Mutating a minibinder against the transcriptional activator FtrB

The target is the transcriptional activator FtrB, with the sequence: MKPDDTDPLNSIGIGDGLCGTDRTRLRRLAVTVDCDAADTIFREGERHPFVYWVVEGQVSLEMATSGTNMQPLITLATGDLLAWSALLTNRRMSATANTTEPTRLLRFQTDELLALCSVNHEIGYHVMQHIAAQLAQRLLATRLQMLDLFRHPTTTSAEPIQ

The starting minibinder is: SEEELIMLKNLRKLRKDIHEDVTEVIDLYFNTIGISKKDYDELMGEVKDEYKELMKLINEAIDYVERQL

A model of the two together, with the target as the first chain:
């Protein structure tokens, strides 16, 4: 029988298929973080030593496009991975992350998570599986956005974002 | 035109950024975790398919804009 129904690993899907010992090792590294609406978790360009999963709530990823304009790119919700680029060597954040409602995150320090993955290949495999799935979804979302823009190019050019 | 030059710059940046992101994930798999080629192929199959489709679309868009110049 699993731990109780309030285990945040149940909400994010990363622990699925892990034995109880491996789940405990992963859970031990996790820190629950509660944010209010409109909190900034990290800013574009910043080196950020944490990766997160959204347990509950909503996070908007936003990028500066020109000048001071910020454009929302992706909305993240329960189960979504946030800041996975922090797992990459020398990677800086490619977007600013703001909560859009009260949000609970499961935070991992990147060095601790990577060390665990490198010595426990079952945990490493499951973490990489999650990253691959999210990367594939990001690539698909980007393609669909491009197809929409090319289908209706005049509509997009008439609505500059302020 | 100025609009076409801006669009071309944005498309080339998008292409570069996507390539770098995917390349860095591949490096994480092999250089940090040591996933076998078999496991890598299982995990990254959908990523590779989506990468190919997106890069094809970006390259076609770049070619189209370049011909307008």
């Amino acid at each position: 029988m699993k731990p109780d129904d309030t285990d945040p690993l149940n909400s994010i899907g990363i622990g699925d298929g892990l034995c109880g010992t491996d789940r405990t090792r992963l859970r031990r590294l996790a820190v629950t973080v509660d944010c209010d609406a409109a909190d900034t978790i990290f800013r574009e360009g910043e080196r950020h030593p944490f990766v997160y999963w959204v347990v509950e709530g909503q996070v908007s990823l936003e990028m500066a496009t020109s000048g001071t304009n910020m454009q929302p790119l992706i909305t993240l919700a329960t189960g979504d991975l946030l800041a996975w680029s922090a797992l990459l060597t020398n990677r800086r954040m490619s977007a600013t992350a703001n909560t859009t409602e009260p949000t609970r995150l499961l935070r991992f320090q990147t060095d601790e998570l990577l060390a665990l993955c490198s010595v426990n290949h079952e945990i490493g495999y499951h973490v990489m599986q999650h990253i691959a799935a999210q990367l594939a979804q990001r690539l698909l979302a980007t393609r669909l956005q491009m197809l929409d823009l090319f289908r209706h190019p005049t509509t997009t050019s008439a609505e500059p974002i302020q | 035109s100025e609009e076409e030059l801006i669009m071309l710059k944005n498309l080339r940046k998008l292409r570069k950024d996507i390539h770098e992101d995917v390349t860095e994930v591949i490096d994480l798999y092999f250089n940090t975790i040591g996933i076998s080629k078999k496991d890598y192929d299982e995990l990254m199959g959908e990523v590779k398919d989506e990468y190919k489709e997106l890069m094809k679309l970006i390259n076609e868009a770049i070619d189209y804009v370049e011909r307008q110049l």

All structures and outcomes here are model predictions, not experimental measurements.

Trial 1. Benchmarked against the starting design, M7F+N10L+I33F ranks lower for predicted binding. In the binder's first helix, Phe7 reaches target Phe150, while Leu10 only grazes Thr65. Phe33 keeps isoleucine's contacts with target Cys117 and Met128 and adds Leu114 and Gly124. The added packing doesn't explain the loss, and no single mutation can be blamed.

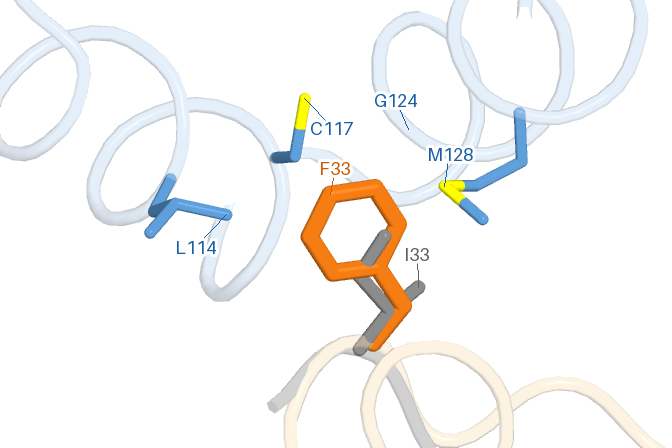
I33F, with the old side chain gray, the new one orange, and target Leu114, Cys117, Gly124 and Met128 blue. Dashes in these pictures mark polar contacts in a single prediction; the description keeps to bonds found in a majority of the models.

Trial 2. Versus the running best, still the starting design, H19F+V22L+E50N is predicted to be a far weaker binder, with no reliable placement on the target. Binder His19 and Val22 offer little contact to lose, but Glu50, in the second helix, lies against target Leu139 and Leu140 and forms a salt bridge with Arg143. Neutral asparagine cannot keep that bridge, which may contribute.

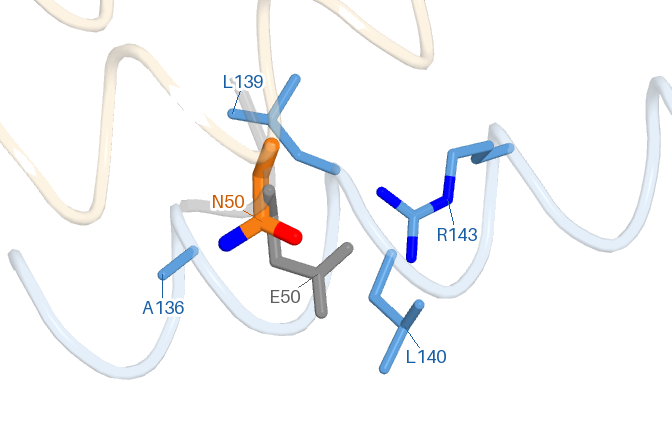
E50N beside target Leu139, Leu140 and Arg143.

Trial 3. Next is L43W+E46Q+I58V, and the modelled result is a looser binder than the running best. All three second-helix positions keep their target partners: Tyr125, Met128 and Gln129 for Trp43, Ala136 for Gln46, and Met146 for Val58. Binder Leu14 and Leu28 lose target Thr142 and Leu88 respectively, so the cost may be indirect.

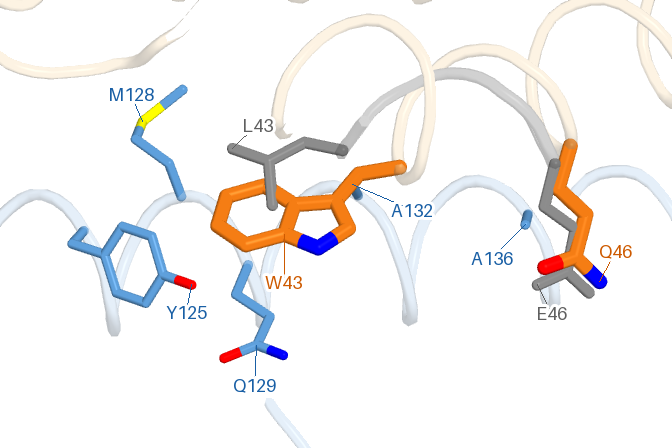
L43W+E46Q with target Tyr125, Met128, Gln129 and Ala136.

Trial 4. The binder bearing A61E is expected to stick about as well as the running best. Late in the second helix, glutamate retains alanine's contact with target Phe150, reaches Met146 and hydrogen-bonds to His152. The cost of partly desolvating a charge may cancel those gains, and Ala61 stays.

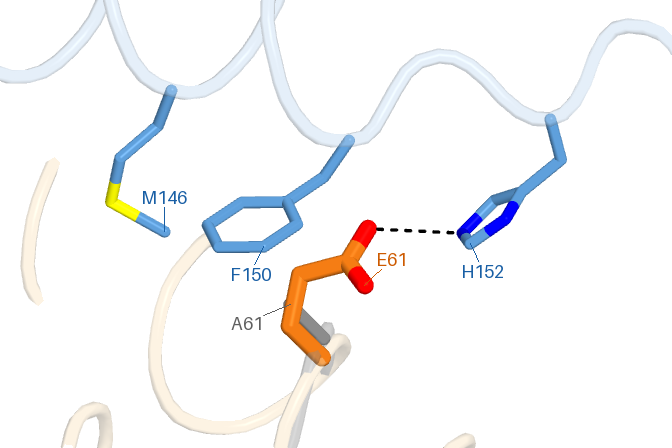
A61E with target Met146, Phe150 and His152.

Trial 5. With H19F+Y29L+L43F in place, the target is predicted to be engaged better, and this becomes the running best. Binder Phe19, like histidine, makes no consistent contact. Leu29 still touches target Met128 but gives up tyrosine's hydrogen bond to its backbone, while Phe43 keeps leucine's partners, Tyr125, Met128 and Gln129. Binder Glu24 gains a hydrogen bond to target Thr89, but the contacts don't reveal which mutation helps.

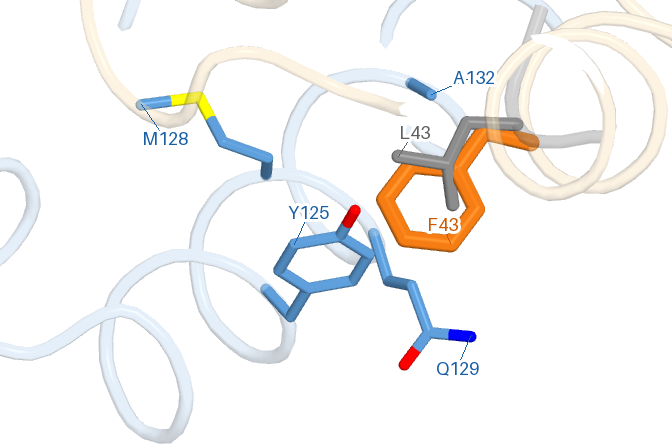
L43F with target Tyr125, Met128, Gln129 and Ala132.

Trial 6. With R15L, predicted affinity falls below that of the running best. Binder Arg15, in the first helix, has no lasting partner, whereas leucine settles against target Leu139 and Thr142. The binder shifts, bringing its N-terminal end onto target Thr65, Gln71 and Leu73 but pulling its Val25 off Trp84 and Leu135. The new contacts apparently don't repay the lost ones.

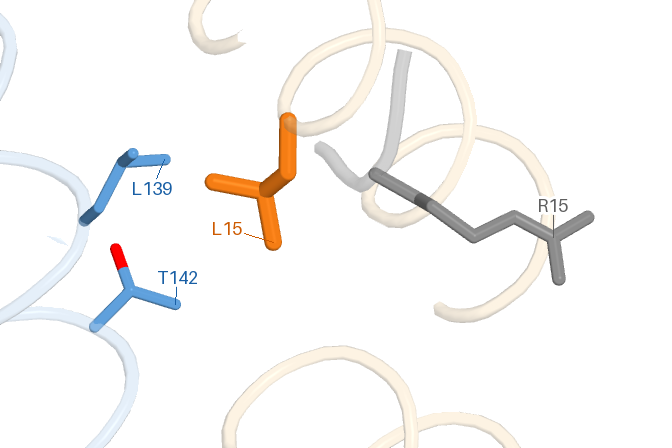
R15L near target Leu139 and Thr142, with the old binder laid onto the new pose.

Trial 7. Benchmarked against the running best, M7F+R15L+E53Q ranks higher for predicted binding, and all three are carried forward. The binder shifts again, with Leu15 on target Leu139 and Thr142. Replacing an unengaged methionine, Phe7 now lies against target Gln71, Leu73, Ala158 and Glu159, while Gln53 keeps glutamate's contact with Arg143. Since R15L alone loses, the ring plausibly makes the shifted pose worthwhile, though its effect isn't separated from that of E53Q.

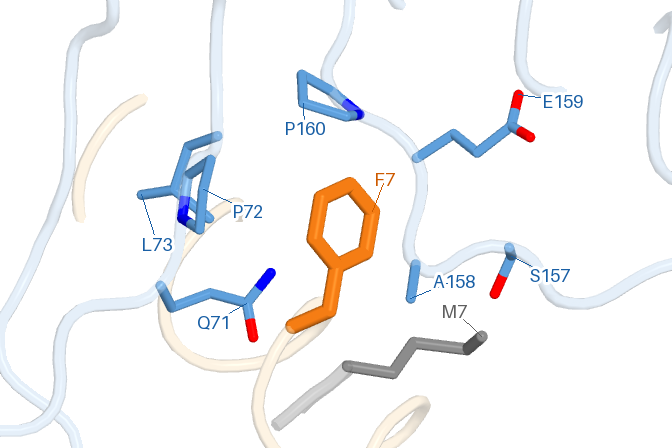
M7F near target Gln71, Leu73, Ala158 and Glu159, with the old binder laid onto the new pose.

Trial 8. Versus the running best, E50K is predicted to be much the weaker binder, and no trustworthy complex emerges. Binder Glu50 pairs with target Arg143 and rests on Leu139 and Leu140. Lysine would put a positive charge beside that arginine, so repulsion is a likely cause.

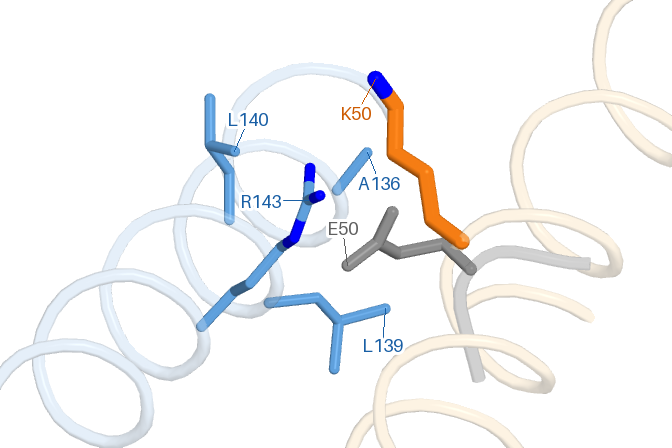
E50K beside target Leu139, Leu140 and Arg143.

Trial 9. The mutation under evaluation is V47L, and it gives a looser modelled binder than the running best. In the second helix, Val47 only brushes target Ala136 and Leu139, while leucine makes fuller contact with Ala136. Nothing in these contacts accounts for the drop.

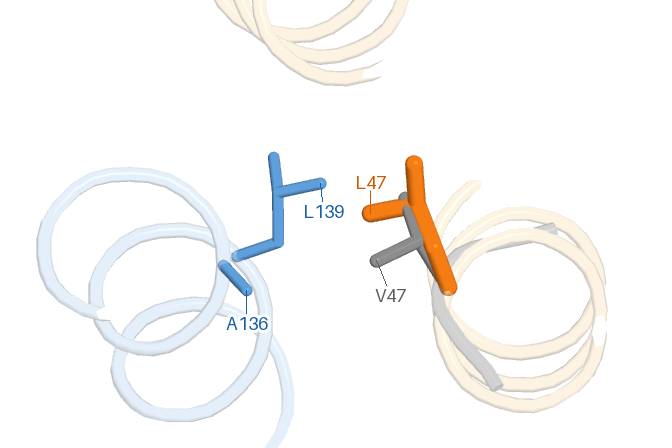
V47L with target Ala136 and Leu139.

Trial 10. The binder bearing L11W is predicted to stick far worse than the running best. In the first helix, Leu11 touches target Ile161. Tryptophan instead meets Leu73, Thr142 and Met146 and hydrogen-bonds to the Leu73 backbone. Binder Ile6, Phe7 and Asn10 each lose a partner, suggesting that the bulky indole unseats its neighbours.

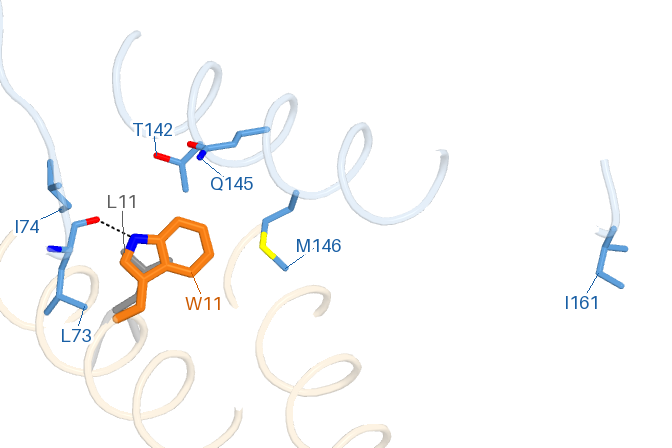
L11W among target Leu73, Thr142, Met146 and Ile161.

Trial 11. With E3W+L11Y+L14G in place, modelled engagement is far worse than for the running best. The binder moves, its Trp3 finds no stable partner, and its Tyr11 trades target Ile161 for Leu73 and Met146. Gly14 gives up most of leucine's packing against target Met63, Leu73 and Ile74. That loss, glycine's poor helix propensity and another large ring at position 11 could all contribute.

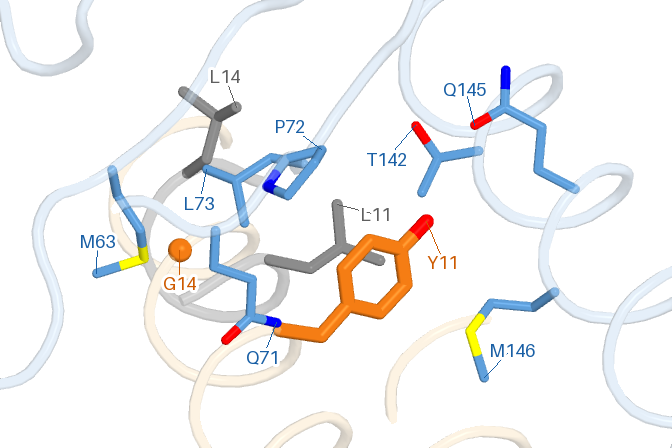
L11Y+L14G with target Met63, Leu73 and Met146.

Trial 12. With L54F, computed affinity falls far below that of the running best. Binder Leu54, in the second helix, fits among target Leu139, Thr142 and Arg143. Phenylalanine keeps only Thr142 and picks up Met146, and binder Glu24 loses its hydrogen bonds to target Thr89. The ring seems too large to sit where leucine does.

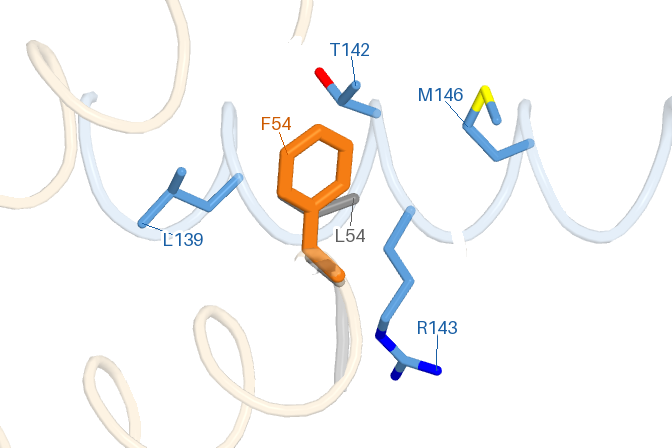
L54F with target Leu139, Thr142, Arg143 and Met146.

Trial 13. Benchmarked against the running best, F7E ranks far lower for predicted binding. Binder Glu7 still touches target Gln71 and makes a backbone hydrogen bond to it, but the ring's contacts with Leu73, Ala158 and Glu159 are gone. This supports a need for nonpolar bulk here, and a negative charge near target Glu159 may add to the cost.

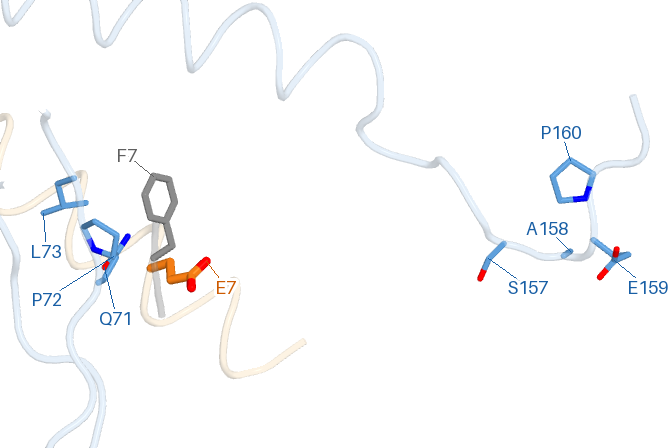
F7E with target Gln71, Leu73, Ala158 and Glu159.

Trial 14. Versus the running best, I33F is predicted to be the stronger binder, and it is kept. At the end of the first helix, isoleucine touches target Gly124 and Tyr125. Phenylalanine also covers Cys117, His121 and Met128, probably filling this helical patch more completely. The loss in trial 1 may therefore reflect the accompanying mutations or the earlier pose.

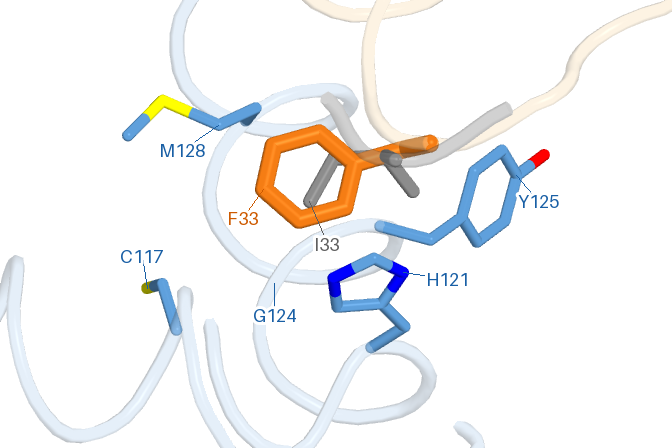
I33F against target Cys117, His121, Gly124, Tyr125 and Met128.

Trial 15. Here the mutations are N10V+L15F+D21I, giving a looser predicted binder than the running best. Binder Val10 keeps target Met63 and Leu73, and Phe15 adds Ile74 and Arg138 to leucine's partners. Ile21 packs more widely than aspartate but cannot hydrogen-bond to target Trp84. That missing bond could matter, as could contacts lost by binder Phe7, Leu8 and Leu11.

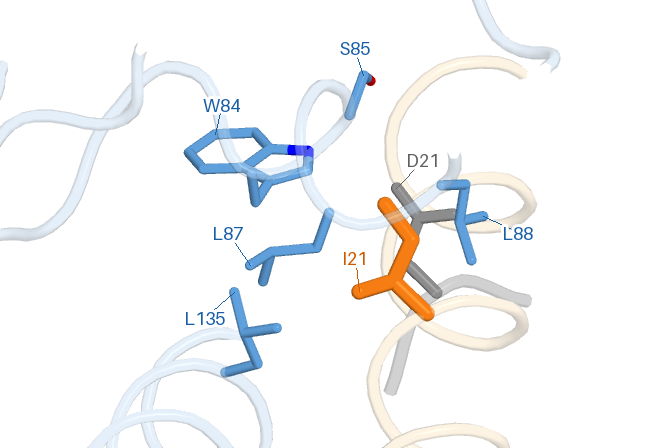
D21I with target Trp84, Ser85, Leu88 and Leu135.

Trial 16. The binder bearing V25I+I35M+E50T is expected to stick about as well as the running best, which stays. Binder Ile25 adds target Ile131, and loop residue Met35 remains on Tyr125. Thr50 keeps target Leu139 and Leu140 but loses the salt bridge to Arg143, which now hydrogen-bonds to binder Gln53. The bridge thus appears replaceable, perhaps because these gains compensate.

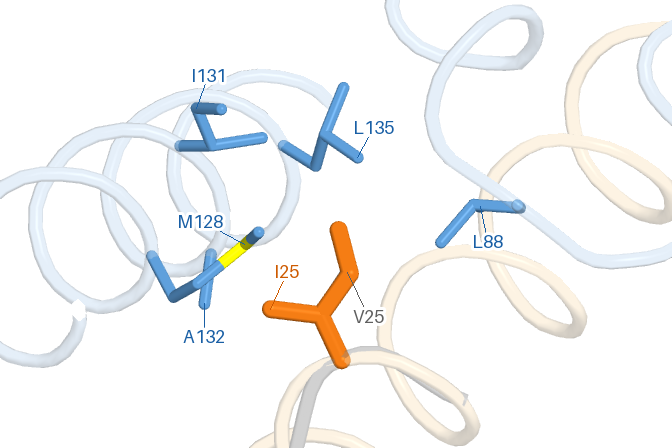
V25I among target Leu88, Met128, Ile131 and Ala132.

Trial 17. With V47M, predicted affinity stays about where it was, and the running best keeps Val47. Methionine contacts target Ala136 and Leu139, which valine only skims. Its flexible chain may fit more easily than leucine's, but the extra contact brings no evident benefit.

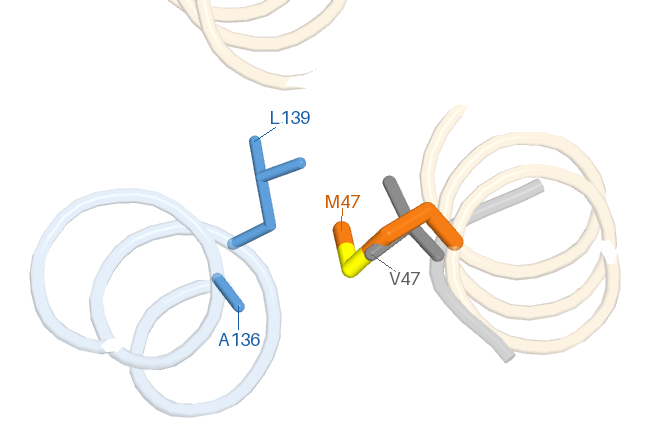
V47M with target Ala136 and Leu139.

The overall best design, from trial 14, carries M7F+R15L+H19F+Y29L+I33F+L43F+E53Q. It is predicted to bind far better than the start, with a confidently modelled interface. Its sequence is: SEEELIFLKNLRKLLKDIFEDVTEVIDLLFNTFGISKKDYDEFMGEVKDEYKQLMKLINEAIDYVERQL

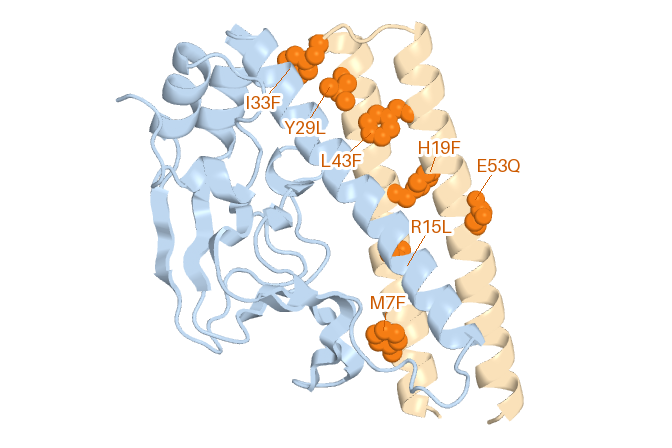
The final complex, with the target pale blue, the binder pale orange and side chains that differ from the start as orange spheres.

The predictions favor a mostly nonpolar first helix with a phenylalanine near each end: Phe7 against target Gln71, Leu73 and the Ser157 to Pro160 loop, and Phe33 on the patch around target Cys117 and Met128. Between them, leucines suit binder positions 11, 14 and 15, covering target Met63, Leu73, Ile74, Leu139 and Thr142, although Leu15 comes out ahead only alongside M7F+E53Q. Binder Ile18, Val22, Val25 and Leu29 continue this aliphatic face, while Asp21 and Glu24 supply hydrogen bonds to target Trp84 and Thr89.

On the binder's second helix, the predictions favor leucine at 54, with Leu57 and Ile58 extending the packing to target Met146. Target Arg143 is best offered an acidic or polar partner, such as binder Glu50 or Gln53. In the binder, the predictions argue against lysine at 50, glutamate at 7, large aromatics at 11 or 54, leucine at 47 and, less certainly, glycine at 14. Extra contacts alone often bring no predicted gain, so judge a larger side chain also by what its neighbours lose.